Our target is the C-terminal domain of an electron transfer flavoprotein alpha subunit from Aerococcus. Its site combines a hydrophobic surface, built from helices and strands, with an exposed strand edge and neighbouring polar loops.

The target sequence is: MERIPGEPQTNQITEVDKVVAVGRGMKMQDNLVHTEKVADLLGAKVGATRPLAENGWYTHDEQIGQSGVTIQPQLLLNFGIAGAIQYTVGMNQAKFVFSVNKDPKAAIFKESDVGYVGDAVAFAKALVKQIESK

We start from this 75-residue minibinder: MDPFFELVVRYTVRSLRRILADEPGDIGAAFTDALADVLREFRERDRRLDPERPVLRAGRNADLLRALRAFAARQ

This is the structural model for those sequences.
């Protein structure tokens, strides 16, 4: 039987088509509202790197990587994630990966289809603003 | 603000809107088409990529990598 009637409408990030993932490049917890809003606007779920889950900002079910869950969404947006192997083994089966990271040498770009070298917080804010306007 | 930032934001949003409108059957094409538009607009605005620190990357997408390399070669 399907699990959906007995659970919230929030499918686990392992079961959805679109994921927005966040890492230390989001800097502070207060900035996470921006990527949460990006996810909401896209009908996506939010995942995180281990350090953010260890801070208590995200649950273990939302932690992507070797010690968390493995995902294979149709679309993955990475915000502020460096792309250590511990993370990438949890997402390297994603079908299309877009990543933003301020470090041009970030390993995440090798696992990404498209990468933007820039500030993840600023980019998330700008995406929200642009999606909500025209 | 980096002038390229605004263009990348706009064309990322265009890609996302196409994905939301058409179901996620061809996400790569949405981003590839949006990149072509960004590069065309970039030339129209007389902007250029930093040859030592390209703002856009393409790690595992051959069509995007090819497009970025062709754009960089014209600078």
């Amino acid at each position: 039987m399907e699990r959906i009637p007995g659970e919230p409408q929030t499918n686990q990030i392992t079961e959805v088509d679109k994921v927005v993932a966040v890492g230390r490049g989001m800097k502070m917890q207060d900035n996470l509202v921006h990527t949460e809003k990006v996810a909401d606007l896209l009908g996506a779920k939010v995942g995180a790197t281990r350090p953010l889950a260890e801070n208590g900002w995200y649950t273990h079910d939302e932690q992507i990587g070797q010690s968390g869950v493995t995902i294979q969404p149709q679309l993955l947006l990475n915000f502020g994630i460096a792309g250590a192997i511990q993370y990438t083994v949890g997402m390297n089966q994603a079908k299309f990966v877009f990543s933003v990271n301020k470090d041009p040498k970030a390993a995440i770009f090798k696992e990404s289809d498209v990468g933007y070298v820039g500030d993840a917080v600023a980019f998330a804010k700008a995406l929200v603003k642009q999606i909500e306007s025209k | 603000m980096d002038p390229f930032f605004e263009l990348v934001v706009r064309y990322t949003v265009r890609s996302l809107r196409r994905i939301l409108a058409d179901e996620p059957g061809d996400i790569g094409a949405a981003f590839t088409d949006a990149l072509a538009d960004v590069l065309r607009e970039f030339r129209e605005r007389d902007r250029r990529l930093d040859p030592e620190r390209p703002v856009l990357r393409a790690g595992r997408n051959a069509d995007l990598l090819r497009a970025l390399r062709a754009f960089a070669a014209r600078q």

Every structure and outcome here is a computed prediction, and none comes from a bench measurement. Initially, the binder's first helix lies across target Phe123 and Leu127, while a short binder strand pairs with target Gly115 and Val117. We compare each candidate with the parent sequence, the best design so far, and carry its mutations forward only if it does better.

We begin with T12V, in the first helix, where the threonine rests against target Phe123 and Leu127. This mutation seems to enhance predicted affinity, and we keep it. Valine holds both contacts and adds target Phe98. Swapping a hydroxyl for a methyl probably suits these nonpolar surroundings.

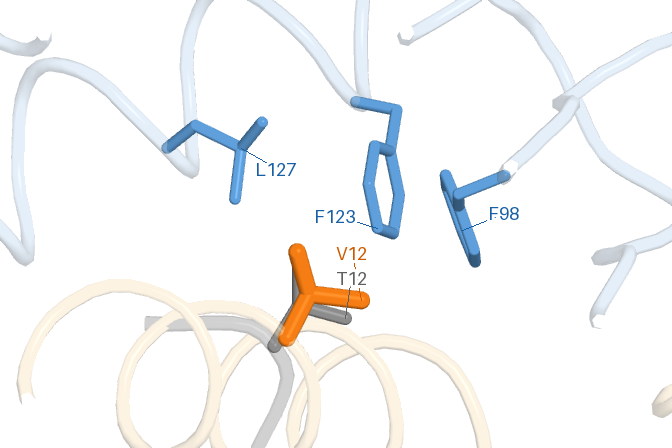
T12V beside target Phe98, Phe123 and Leu127, with the old side chain gray, the new one orange and target residues blue. Each close-up shows one of several predicted models, with close polar atoms joined by dashes; the description keeps to bonds found in a majority of the models.

Next comes V8T/R47Q. Binder Val8 touches target Tyr116 and Phe123, while Arg47, in the second helix, has no regular partner. Computationally, this candidate binds comparably to the parent sequence. Threonine retains both contacts and reaches target Phe98, and the glutamine stays unengaged. A hydroxyl appears tolerable at position 8.

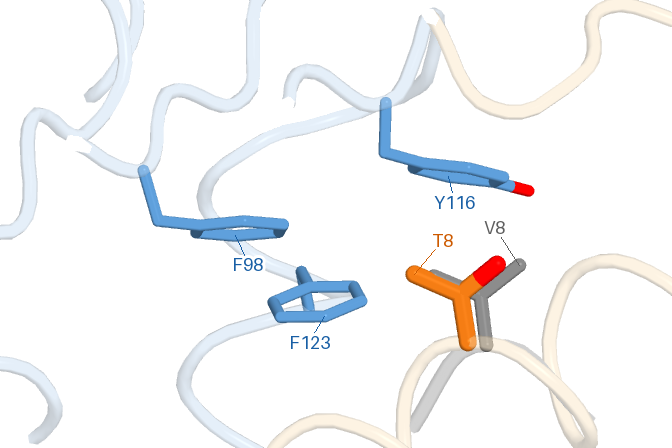
V8T with target Phe98, Tyr116 and Phe123.

L20P replaces a first-helix leucine that leans on target Leu42. It is expected to leave binding as is. Proline gives up that contact, which suggests it contributes little here.

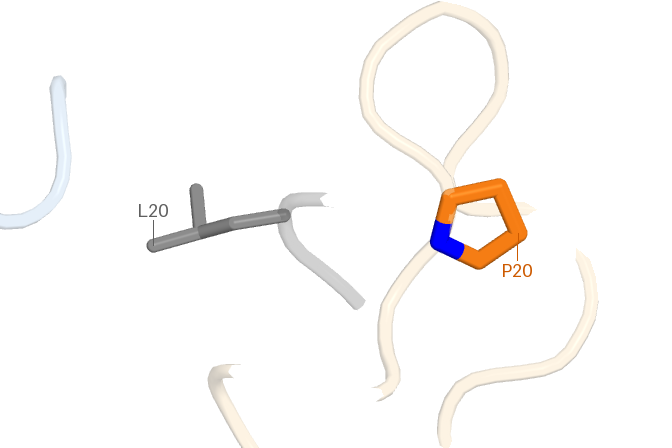
L20P, with no target residue near enough to draw.

Now consider R17Y/F31W/R60F. Binder Arg17 hydrogen-bonds to the backbone of target Gln130 and Ile131, Phe31 touches target Phe96, and the loop residue Arg60 forms a salt bridge with target Asp113. Note the prediction: much weaker affinity for the target. The binder shifts and loses its backbone bond to target Gly115. Tyrosine keeps one hydrogen bond and tryptophan gains neighbours, but Phe60 trades a whole polar network for contact with target Tyr116. That loss is a plausible cause, though three mutations share the responsibility.

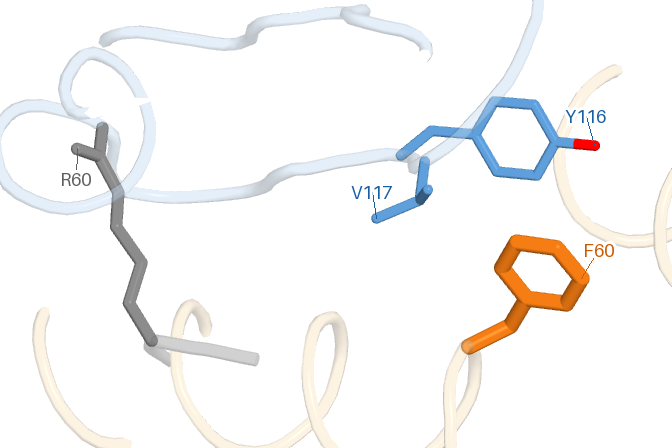
R60F with target Tyr116 and Val117.

R17M changes only the first of those arginines, which also lies against target Lys134. The binder bearing it performs like the parent sequence in the model. Methionine touches target Ile131 and Lys134 without the hydrogen bonds, so those bonds look dispensable.

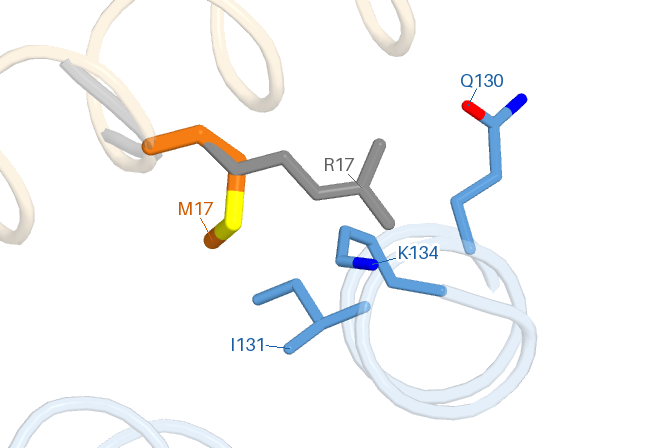
R17M near target Gln130, Ile131 and Lys134.

On the binder's strand we try R57T. The arginine hydrogen-bonds to the backbone of target Pro104 and contacts Phe109, Gly115 and Val117. The mutation seems to leave predicted affinity intact. Threonine loses Pro104 and Val117 but preserves the Phe109 contact and the backbone pairing with Gly115, which may matter more than the charge.

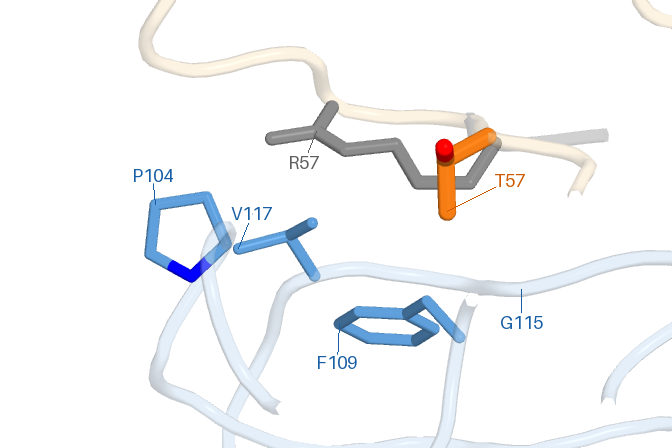
R57T among target Pro104, Phe109, Gly115 and Val117.

In R10M/I27L, binder Arg10 only grazes target Gln130, while Ile27, in the second helix, sits against target Gln74, Leu75 and Phe96. Computationally, this candidate binds less well than the parent sequence. Methionine makes no lasting contact and leucine keeps the same three neighbours, so the contacts offer no clear explanation.

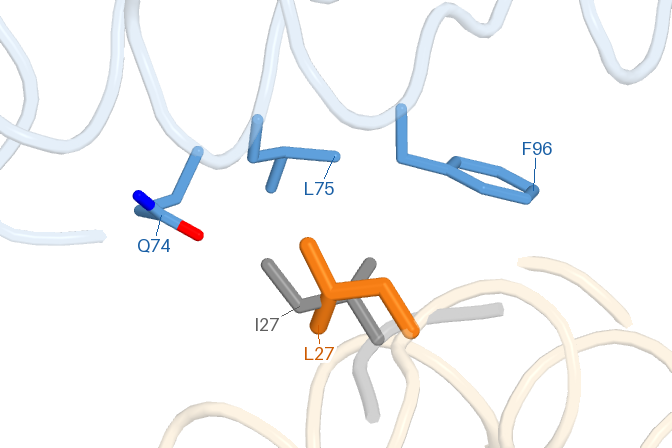
I27L against target Gln74, Leu75 and Phe96.

R57I returns to the strand arginine that reaches target Pro104, Phe109 and Val117. It is expected to improve binding, and it joins the parent sequence. Isoleucine contacts Phe109 and Val117 and stays paired with Gly115, while binder Gly59 and Asn61 gain hydrogen bonds to target Asp113. Like threonine, it has a branched shape suited to strands, but its larger, nonpolar side chain probably fits this patch better.

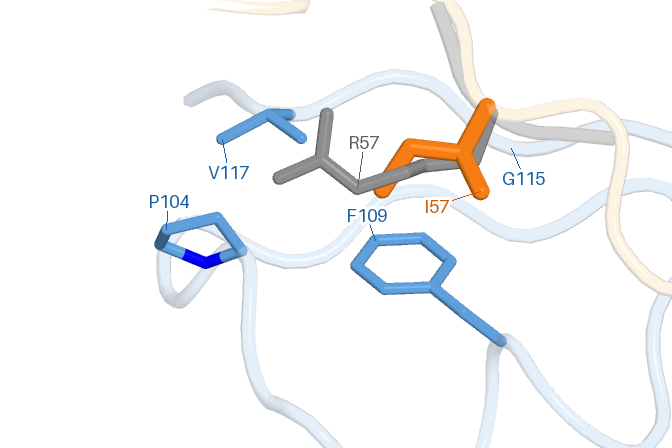
R57I with target Pro104, Phe109, Gly115 and Val117.

We move to E23L/I27M/A30R. Binder Glu23, in a loop, and Ala30, in the second helix, have no stable partners; Ile27 still touches target Gln74, Leu75 and Phe96. Here the prediction is stronger affinity, and all three mutations go forward. Leu23 meets target Lys18 and Leu42, Met27 brushes target Leu41 and Ile131, and Arg30 hydrogen-bonds to the Ile131 backbone.

The binder also repositions. Its first helix moves toward target Val114 and Phe96, and its second now covers target Phe123 and Leu127. This arrangement may explain the gain, but we cannot credit any single mutation.

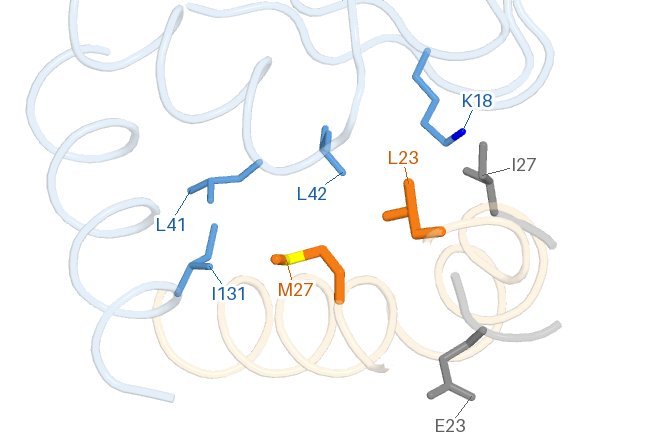
I27M and E23L with target Lys18, Leu41, Leu42 and Ile131.

A34N/L35F alters that second helix, where Ala34 nestles against target Gln130, Ile131 and Lys134, and Leu35 against target Phe98, Phe123 and Leu127. In the model, the binder bearing both performs like the parent sequence. Asparagine disengages, phenylalanine meets target Val114, and the binder moves again, restoring contacts from its Phe5 to target Tyr116 and Ala122. The alternative placement may make up for the losses.

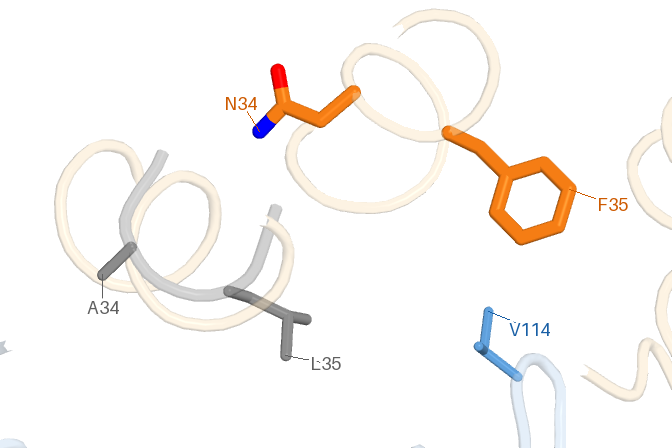
L35F and A34N with target Val114.

With S15V/V55N, we change a first-helix serine touching target Phe96 and a loop valine that contacts target Tyr116 and pairs with the Val117 backbone. The pair seems to enhance predicted affinity, so we adopt both. The partners are unchanged and do not explain the gain. Valine may suit the aromatic ring better than serine, but neither mutation is tested alone.

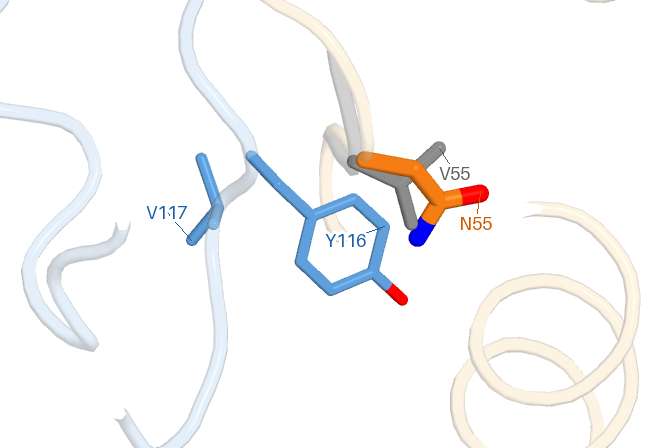
V55N beside target Tyr116 and Val117.

Next is D22E/F42L. Binder Asp22, in a loop, bridges to target Lys18 while sitting near the like-charged Asp17. Binder Phe42, in the second helix, contacts target Tyr116, Ala122, Phe123 and Ala126. Computationally, this candidate binds about as well as the parent sequence. Glutamate loses the salt bridge, and leucine keeps every neighbour except Ala122. An aromatic ring appears optional here.

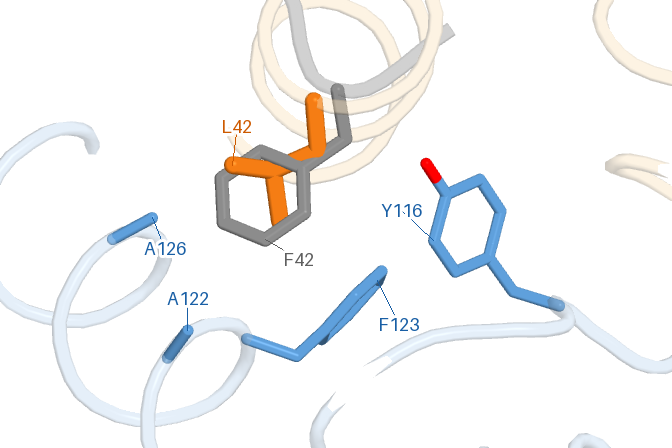
F42L against target Tyr116, Ala122, Phe123 and Ala126.

R43Y/R53M replaces two binder arginines: Arg43, whose backbone hydrogen-bonds to target Tyr116, and the loop residue Arg53, which touches target Val117. The pair is expected to leave binding unchanged. The backbone bond survives, and methionine adds target Pro104. Neither interaction seems to need a positive charge.

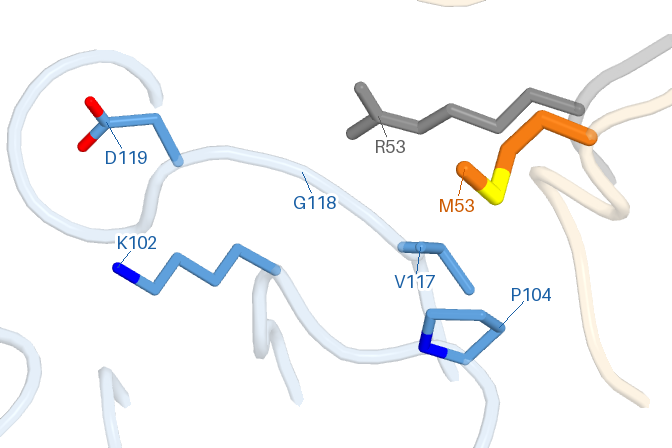
R53M near target Lys102, Pro104 and Val117.

D22A/I57Y changes the aspartate bridging to target Lys18 and the strand isoleucine, which now contacts target Pro104, Phe109 and Val117. The forecast is weaker affinity for the target. Alanine loses contact. Tyrosine keeps its neighbours and hydrogen-bonds to the Pro104 backbone, but binder Arg60 and Asn61 lose bonds to target Asn92 and Asp113, respectively. Since the salt bridge was lost harmlessly before, the bulky ring may be unsettling the adjacent loop, though this remains an inference.

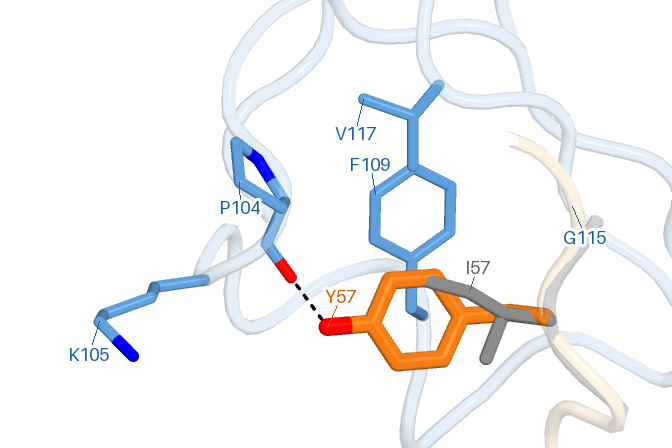
I57Y with target Pro104, Phe109, Gly115 and Val117.

Now take F31H. In the current arrangement, this second-helix phenylalanine sits among target Val38, Leu42, Leu77, Leu127 and Ile131. The binder bearing histidine falls far short of the parent sequence in the model. It touches only target Phe96 at this position, and binder Arg30 loses its bond to Ile131. A smaller, polar ring is probably a poor match for such a hydrophobic pocket.

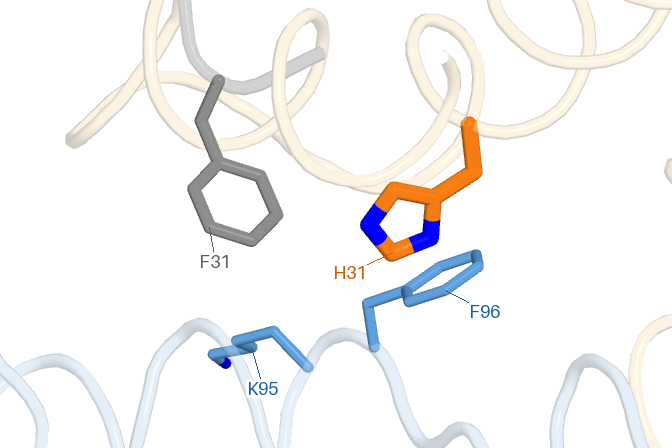
F31H with target Lys95 and Phe96.

R60Q changes the loop arginine that bridges to target Asp113 and hydrogen-bonds to the backbones of target Asn92, Ala94 and Ser112. It seems to diminish predicted affinity. Glutamine merely skims target Phe109 and Lys110, and binder Gly59 and Asn61 lose their bonds to Asp113. Arginine's reach and charge likely secure the whole loop, consistent with the earlier phenylalanine variant.

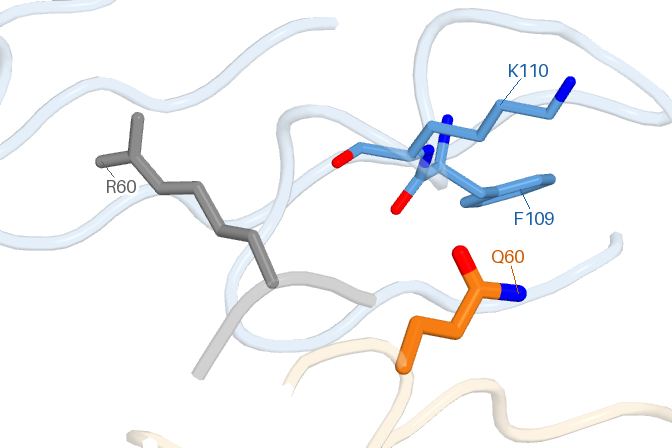
R60Q near target Phe109 and Lys110.

In V38F/E41L, both positions lie in the second helix. Binder Val38 fits against target Phe123, Ala126, Leu127 and Gln130, while Glu41 hardly reaches Gln130. Computationally, this candidate binds far less well than the parent sequence. Phenylalanine retains only Phe123 and Ala126, and leucine remains peripheral. The ring may be too large for this close fit, although the second mutation could contribute.

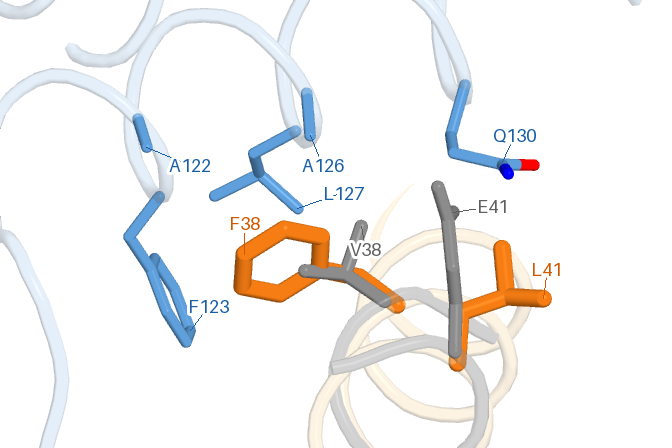
V38F and E41L by target Phe123, Ala126, Leu127 and Gln130.

M27I/L56I changes the methionine brushing target Leu41 and Ile131 and a strand leucine lying on target Tyr116. The pair is expected to leave binding as is. Ile27 settles against Leu41, and Ile56 switches to target Val114. These look like even exchanges of hydrophobic contact.

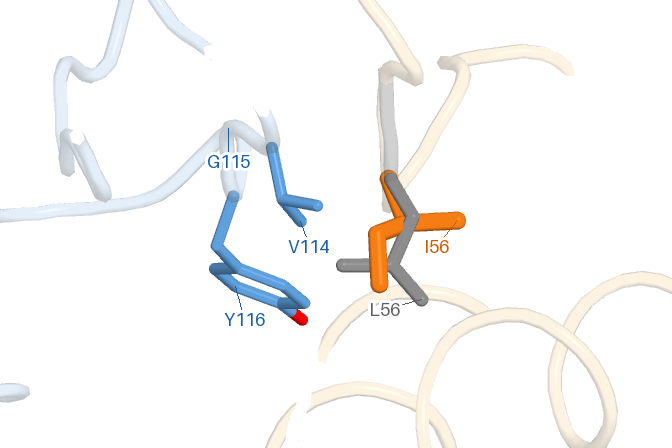
L56I beside target Val114, Gly115 and Tyr116.

Consider V15M/D33E/A34W. Binder Val15 touches target Phe96, Asp33 touches target Lys134, and Ala34 lies close against target Gln130, Ile131 and Lys134. The prediction here is a large loss of affinity. Methionine adds target Phe98, glutamate disengages, and tryptophan ends up at target Val114, away from alanine's partners. Its bulk plausibly disrupts the helix's fit, but we cannot separate the three effects.

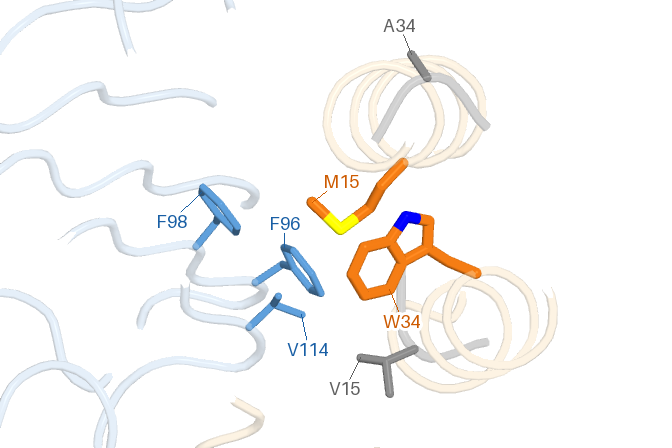
A34W and V15M with target Phe96, Phe98 and Val114.

Our best design therefore carries T12V/S15V/E23L/I27M/A30R/V55N/R57I. It is predicted to bind far better than the starting design, with a confidently modelled interface.

Its sequence is: MDPFFELVVRYVVRVLRRILADLPGDMGARFTDALADVLREFRERDRRLDPERPNLIAGRNADLLRALRAFAARQ

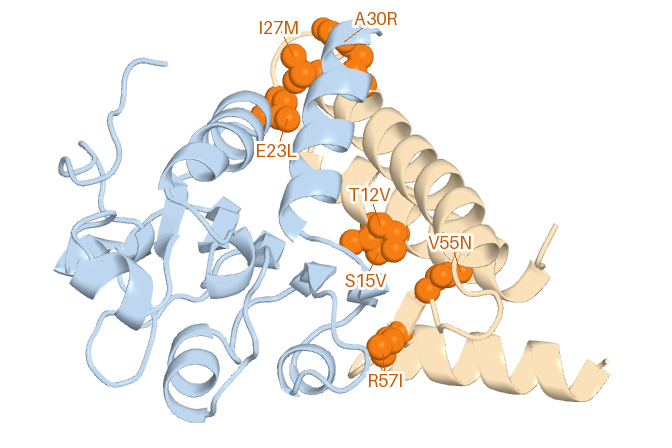
The final complex, with the target pale blue, the binder pale orange and side chains that differ from the start as orange spheres.

So what does this target want? The predictions favor a hydrophobic helix face over target Phe123, Leu127 and Ile131. On the binder, that means phenylalanine in the pocket at position 31, leucine at 35 and 39, compact residues at 34 and 38, and phenylalanine or leucine at 42. Valines at 12 and 15 supply nonpolar contacts from the first helix.

Along the target's strand edge, the predictions favor backbone pairing with Gly115 and Val117, isoleucine at binder position 57, and arginine at 60 to engage target Asp113. They argue against a polar ring at 31 or losing that arginine and, more tentatively because other mutations came along, against bulky aromatics at 34, 38 and 57.